# Reading a minibinder's interface with an XRE-family antidote protein

The target is a bacterial plasmid maintenance system antidote protein of the XRE family: MLTTATMKRRPTPPGEMLLEEYLKPAGITQVALAAKMGVPIQRVNGIIAGRRAVTAETAILLSRALGTTPELWLNLQVAVDLWDAQQRMPRGRLVARAHAPAHPAGNPVARSVRRRDR

The starting design is a helical minibinder of 90 residues: SEEEEEEYEKKLDKVREKMRKEIRKLRRKLLKKAKGKPTDKTDKIVRKIMEPLIQVYLAIEISSLSPEEKEKILDKAEENLLHIFDILIQ

Here is the predicted structure of the unmutated complex.
């Protein structure tokens, strides 16, 4: 069932879900979330911007702050990680497309999330 | 063809947007149903309903299902979760 061959889009990352479905509806600022989690604001900002992956420790802190399971955040991260890895790895027929380093033109980033990783 | 691929991608964008709207609509409905009840308990129950809905959204988002199938599955999940909410909030 899971395949990147039919997907034209990166899955919704955990930072977008955090901002749009948990923080904005509850009126929680990133500063307030970071304070509740006991982490520097840069960790929260980095996750929301997509620059920083959600680790198991961060998923636990998010779950405590927001009343979720840690698995929610980790499942979101795993989906993104799997998709990203498949775009850059040589692959068999099922994935169907060689991942070129620069380019996948027509990458439809519908939500202008600009990612900087590590 | 390039035109067919572009149309399919637009359809996927629209379905994703529609699914996100439906999730927000359900949250509003749950909060409305919870009015007048103890806030600490109701907030927990709303969160417990919303989390599995978001996990269903992720599962169908990353699947090879058609846009129409994705909408149907989300609608069914919402219907079931609303029923569970009604039970838990009593």

The site combines a loop near the target's N-terminus, which includes Lys8, Arg9, Pro11 and Thr12, with a helical surface bearing acidic Glu16 and Glu21 and hydrophobic Met17, Leu72 and Leu76. The binder meets it mainly with its first two helices.

All structures and binding effects here are computed, and none has been tested by experiment. In each round, a script makes substitutions in the template, the best binder so far, and they carry forward only if the variant becomes the new template.

## 1. What does Arg20→Leu do?

Binder Arg20, in helix 1, forms salt bridges with target Glu16 and Glu21.

Result: The substitution is predicted to be harmless but brings no gain. Leucine only grazes target Glu16, Met17 and Glu21, which suggests that these salt bridges are dispensable.

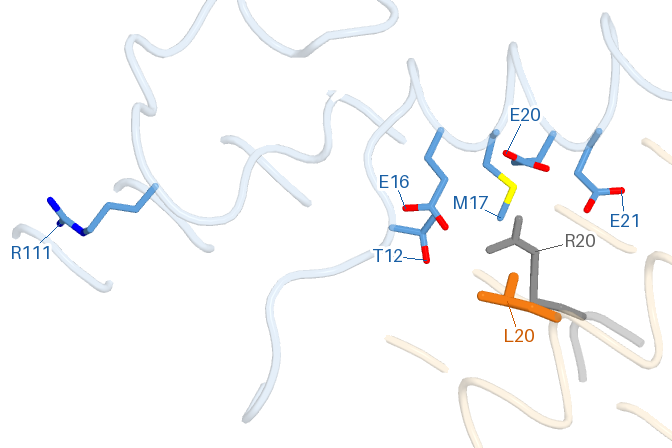
Arg20→Leu near target Glu16, Met17 and Glu21, with the old side chain gray, the new one orange and target residues blue. Here and below, any dashes link polar atoms that lie close in one sampled model; only those that persist from model to model count as bonds in the text.

## 2. How does Asp13→Ser/Ser63→Thr fare?

Binder Asp13, in helix 1, packs against target Arg9 and pairs with its charge. Ser63, in a binder loop, brushes target Thr6.

Result: The pair is predicted to be very harmful. Ser13 hardly reaches target Arg9, and Thr63 has no stable partner. The lost salt bridge is a plausible cause, though neither change is tested alone.

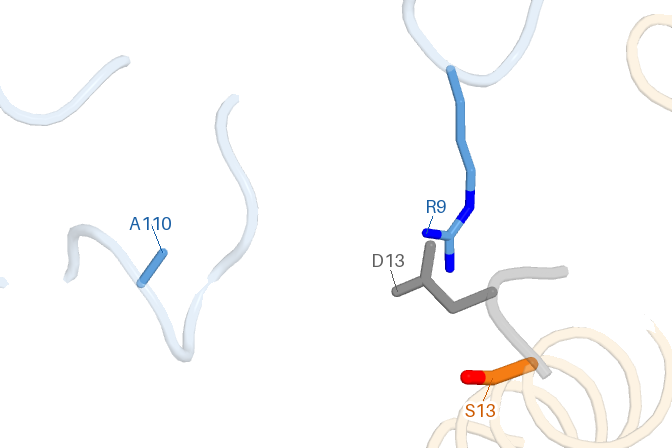
Asp13→Ser with target Arg9 and Ala110.

## 3. What follows from Leu58→Met/Glu61→Ile?

In binder helix 2, Leu58 rests on target Asn75 and Leu76. Glu61 lies against target Pro11 and hydrogen-bonds to both the backbone and side chain of target Thr12.

Result: These substitutions are predicted to be strongly harmful, leaving no reliable binding arrangement. Isoleucine cannot make glutamate's hydrogen bonds, but the more flexible methionine may also contribute.

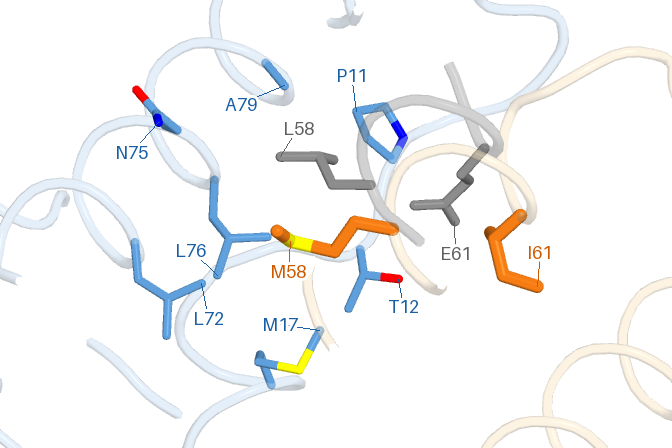
Leu58→Met/Glu61→Ile with target Pro11, Thr12, Asn75 and Leu76.

## 4. What is the effect of Glu51→Asp?

Binder Glu51, in helix 2, nestles against target Thr68, Thr69 and Leu72, hydrogen-bonding to Thr69's backbone and side chain.

Result: This small change is predicted to be severely harmful, and the binder's placement becomes uncertain. Aspartate keeps the charge but is one carbon shorter, so reach probably matters here.

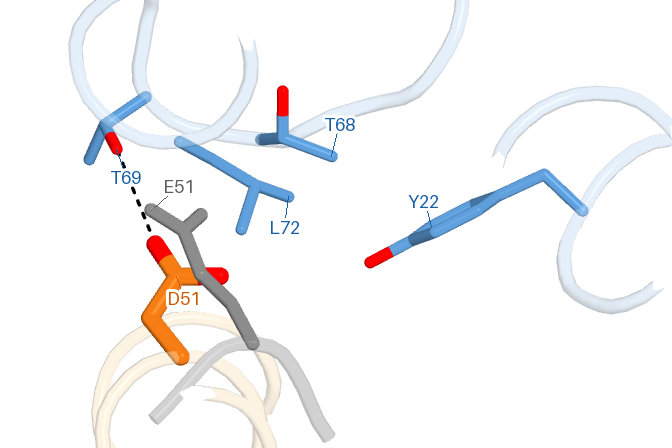
Glu51→Asp with target Thr68, Thr69 and Leu72.

## 5. What about Arg16→Phe/Arg20→Phe?

Binder Arg16, in helix 1, hydrogen-bonds to the backbone of target Arg10, close to the like charge of target Arg9. Binder Arg20 pairs with target Glu16 and Glu21.

Result: The combination is predicted to be very harmful. Phe16 skims target Arg9, while Phe20 settles on target Met17. Since leucine is tolerated at position 20, the trouble may be the rings' bulk or the combined loss of polar contacts.

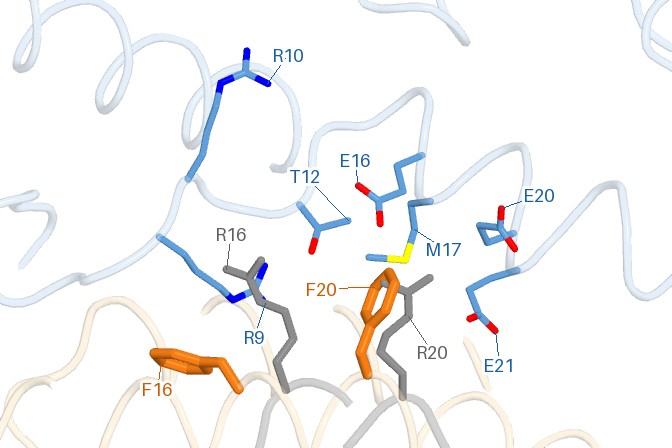
Arg16→Phe/Arg20→Phe with target Arg9, Arg10, Glu16, Met17 and Glu21.

## 6. How does the binder respond to Glu61→Arg?

Binder Glu61 accepts hydrogen bonds from target Thr12, beside Pro11.

Result: Reversing the charge is predicted to be highly harmful, with no dependable model of the complex. Arginine cannot accept those bonds, and it likely sits poorly beside the target's positively charged loop.

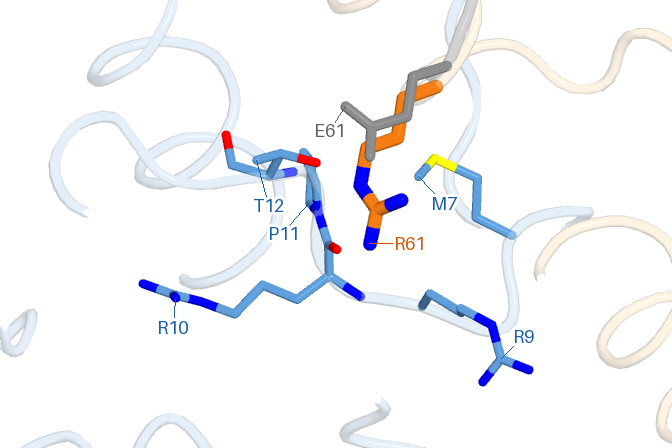
Glu61→Arg laid onto the template's pose, with target Arg9, Arg10, Pro11 and Thr12.

## 7. What happens with Lys10→Pro/Ile23→Gln?

Both positions lie in binder helix 1. Lys10 lightly touches target Arg9, and Ile23 lightly touches target Glu21.

Result: Together they are predicted to be very harmful, and no convincing pose emerges. Such faint contacts do not explain this. Proline may disrupt the helix, or losing isoleucine may loosen the binder's own packing.

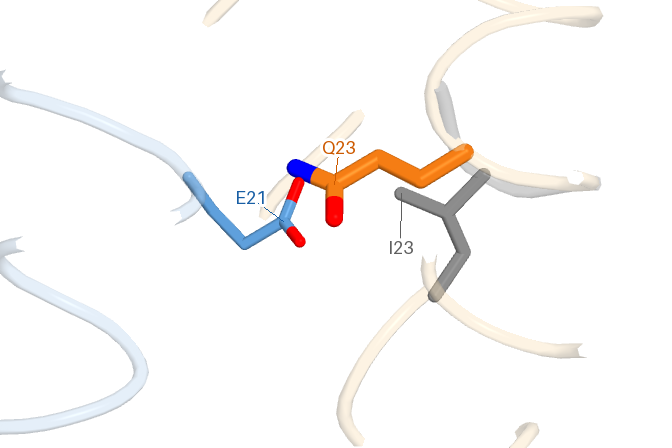
Ile23→Gln laid onto the template's pose, with target Glu21.

## 8. What does Glu61→Leu change?

Binder Glu61 combines packing against target Pro11 with hydrogen bonds to target Thr12.

Result: Leucine is predicted to be severely harmful, leaving the binding mode unresolved. It could supply packing but no side-chain hydrogen bonds. Alongside round 6, this points to a need for an acceptor facing target Thr12.

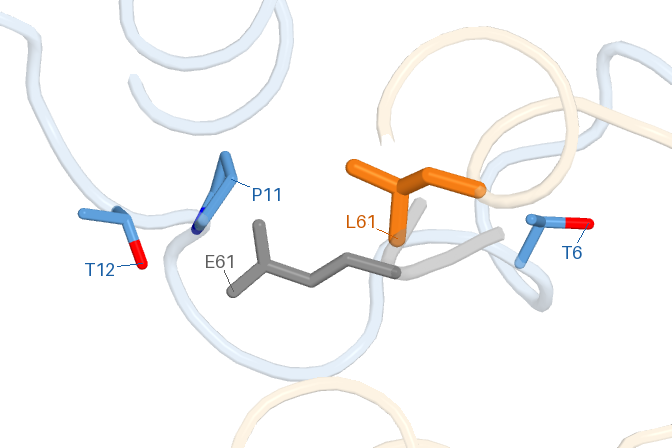
Glu61→Leu with target Thr6, Pro11 and Thr12.

## 9. Where does Arg20→Leu/Asp43→Ile lead?

Binder Arg20 bridges target Glu16 and Glu21, whereas Asp43, in binder helix 2, has no lasting target contact.

Result: The pair is predicted to be harmful, though with some doubt. Leu20 grazes target Thr12 and Met17, Ile43 packs against target Ala26, and binder Arg27 and Ile54 gain packing with target Glu21. Arg20→Leu alone is tolerated, so suspicion falls on Ile43 or the combination, although its new contact offers no explanation.

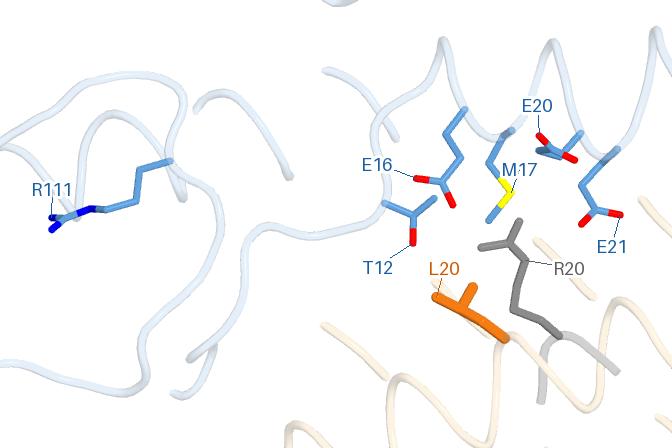
Arg20→Leu with target Thr12, Glu16, Met17 and Glu21.

## 10. How does Glu9→Asp/Arg27→Ser turn out?

In binder helix 1, Glu9 leans on target Lys8 and hydrogen-bonds through its backbone to target Arg9. Arg27 bonds to the backbone of target Glu21 and lies against target Pro25.

Result: These changes are predicted to be strongly harmful, and the binder cannot be placed with confidence. Both shorten a side chain, perhaps loosening both ends of the helix's contact, but their effects cannot be separated.

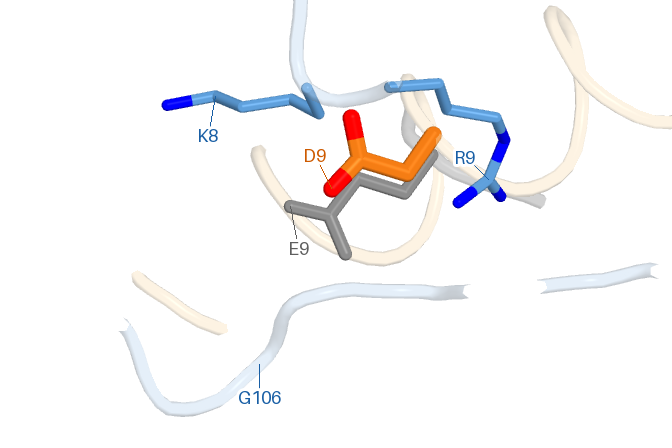
Glu9→Asp laid onto the template's pose, with target Lys8 and Arg9.

## 11. What comes of Asp13→Pro?

Binder Asp13 forms a salt bridge with target Arg9 and packs against it.

Result: Proline is predicted to be harmful. It holds no target contact, and the binder shifts. Binder Leu12 picks up target Arg9, but binder Tyr57 loses its hydrogen bond to target Thr12, among other rearrangements. The missing charge, as in round 2, and helix strain are both plausible causes.

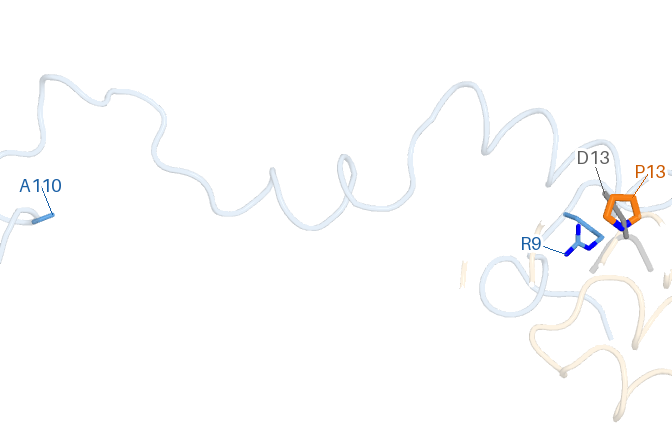
Asp13→Pro with target Arg9 and Ala110.

## 12. What is the outcome of Arg16→Lys/Glu61→Gly?

Binder Arg16 hydrogen-bonds to the backbone of target Arg10, and binder Glu61 to target Thr12.

Result: The pair is predicted to be very harmful and yields no trustworthy pose. Glycine removes the acceptor and tends to weaken helices. Rounds 6 and 8 make it the likelier cause, though lysine is not tested alone.

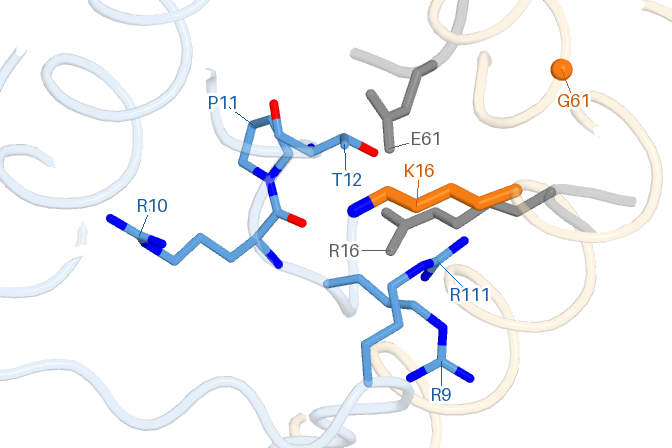
Arg16→Lys/Glu61→Gly laid onto the template's pose, with target Arg9, Arg10, Pro11 and Thr12.

## 13. What does Arg16→Ala/Leu58→Phe do?

Binder Arg16 reaches the backbone of target Arg10, while binder Leu58 covers target Asn75 and Leu76.

Result: This combination is predicted to be harmless, and the template stands. Ala16 packs against target Arg9, and Phe58 against target Pro11, Leu76 and Ala79. The pose shifts, giving binder Glu61 a salt bridge with target Arg9. The hydrophobic patch seems to accept a ring, and binder Arg16 appears dispensable in this setting.

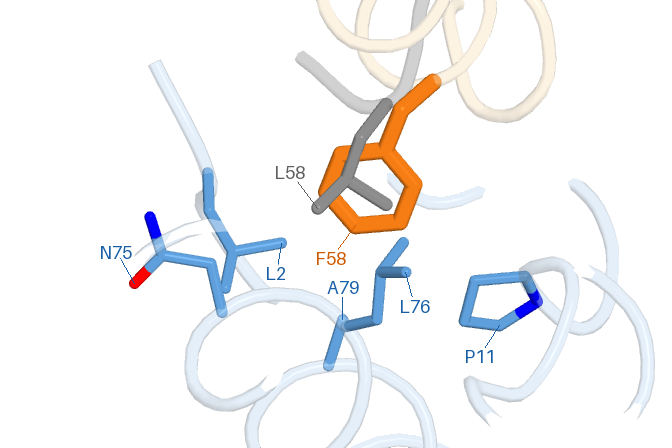
Leu58→Phe with target Pro11, Asn75, Leu76 and Ala79.

## 14. What about Asp13→Gln/Tyr57→Gln?

Binder Asp13 pairs with target Arg9. Tyr57, in binder helix 2, hydrogen-bonds to target Thr12 and rests on target Met17.

Result: The two glutamines are predicted to be highly harmful, with no well-defined complex. Glutamine offers neither aspartate's charge nor tyrosine's aromatic face, and either loss could be responsible.

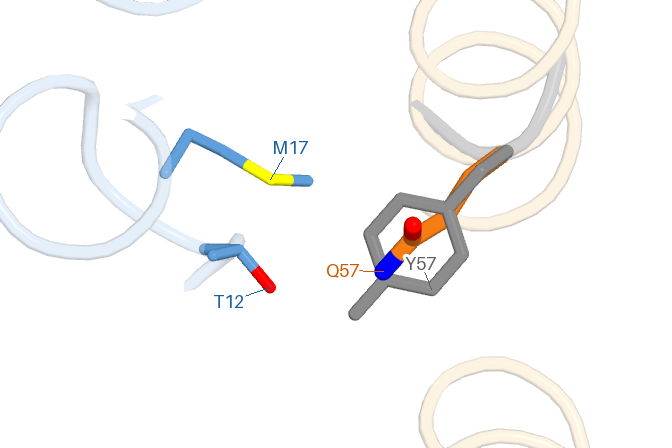
Tyr57→Gln with target Thr12 and Met17.

## 15. How does Lys14→Glu/Arg47→Asn fare?

Binder Lys14, in helix 1, has no steady target partner. Arg47, in binder helix 2, hydrogen-bonds to the backbone of target Leu66.

Result: The pair is predicted to be harmless, without displacing the template. Glu14 also lacks a partner, while Asn47 keeps the backbone bond and adds packing against target Tyr22. The binder shifts, gaining contacts at target Lys8 and losing some at Leu72 and Asn75, changes that may cancel out.

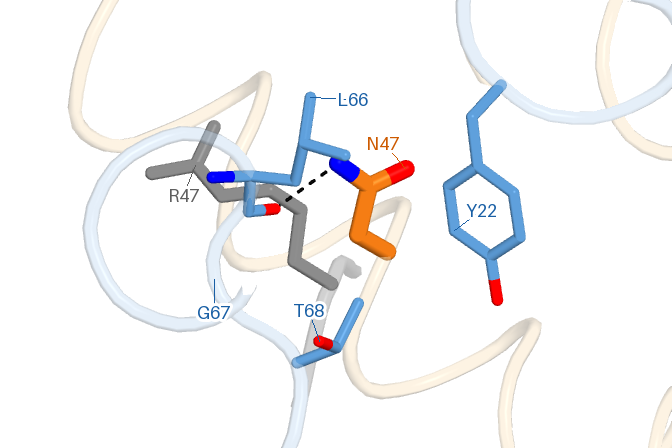
Arg47→Asn with target Tyr22, Leu66, Gly67 and Thr68.

## 16. What follows from Glu9→Leu/Arg47→Asn?

Binder Glu9 contacts target Lys8 and Arg9, and binder Arg47 bonds to the backbone of target Leu66.

Result: The pair is predicted to be helpful and becomes the template. Leu9 packs against target Lys8 and Arg9, probably along their nonpolar stems. Asn47 again engages target Tyr22 and Leu66.

Elsewhere, binder Asp40 gains a salt bridge with target Lys36, and binder Lys44 bonds to the backbone of target Arg64, while binder Tyr57 loses its bond to target Thr12. Comparison with round 15 hints that Leu9 matters, but neither substitution is isolated.

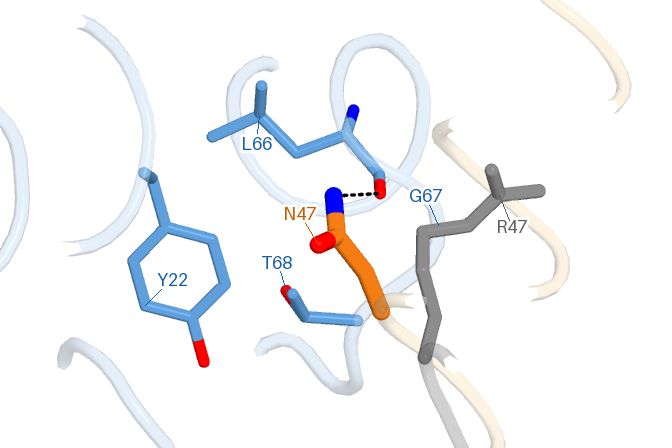
Arg47→Asn with target Tyr22, Leu66, Gly67 and Thr68.

## 17. What is the effect of Lys70→Arg?

Binder Lys70, in helix 3, makes no consistent contact with the target.

Result: Arginine is predicted to be helpful and joins Leu9 and Asn47 in the template. It has no steady target contact either. Binder Tyr57 regains its bond to target Thr12 and packs against target Met17, while binder Ile54 loses its packing with target Tyr22. Any effect is presumably indirect, as no contact of Arg70 explains it.

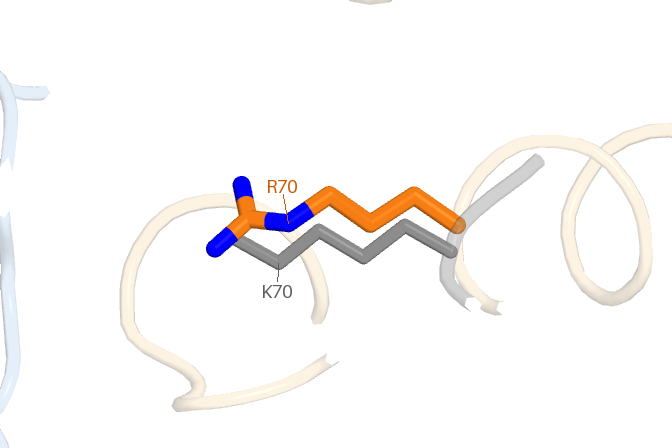
Lys70→Arg, with no target residue close enough to be drawn.

## 18. What does Asp40→Glu change?

Binder Asp40, in helix 2, forms a salt bridge with target Lys36.

Result: The longer acid is predicted to be harmless and is not carried forward. Glu40 keeps the bridge, and binder Gln55 gains packing with target Leu72. A flexible lysine can probably accommodate either length.

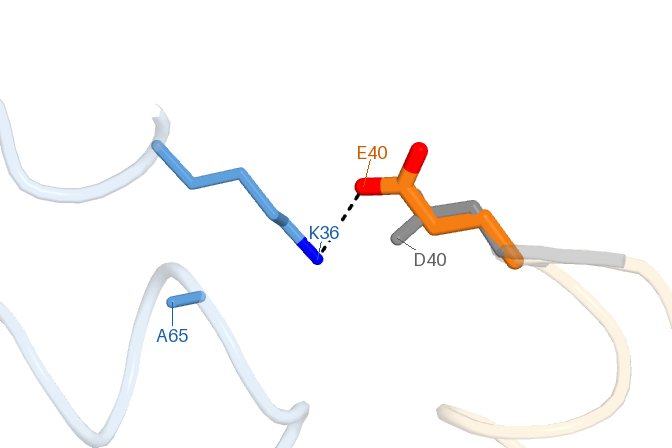
Asp40→Glu with target Lys36 and Ala65.

## What this target wants from a binder

The best design carries Glu9→Leu/Arg47→Asn/Lys70→Arg. It has a confidently modeled interface and is predicted to be far better than the start.

Its sequence is: SEEEEEEYLKKLDKVREKMRKEIRKLRRKLLKKAKGKPTDKTDKIVNKIMEPLIQVYLAIEISSLSPEEREKILDKAEENLLHIFDILIQ

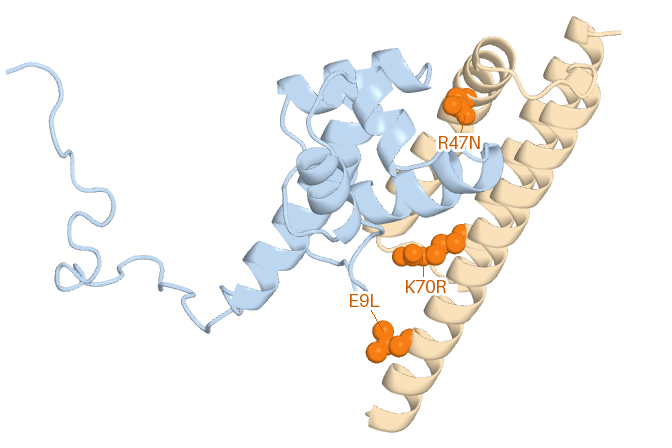
The whole final complex, with the target pale blue, the binder pale orange and side chains that differ from the start as orange spheres.

Above all, the predictions favor glutamate at binder positions 51 and 61, hydrogen-bonding to target Thr69 and Thr12, respectively. Between them, binder Ile54, Tyr57 and Leu58 cover target Met17, Leu72 and Leu76, and position 58 also accepts phenylalanine when paired with Ala16.

Along binder helix 1, the models favor keeping Asp13 opposite target Arg9, with Arg24 and Arg27 facing target Glu21, although those arginines are never changed alone. Position 20 tolerates leucine. Binder Leu9 and Asn47 are favored as a pair, Arg70 appears to help indirectly, and either acid suits position 40.

The predictions argue against shortening binder Glu51, stripping the acceptor from position 61, putting proline in helix 1, or placing phenylalanine at both 16 and 20.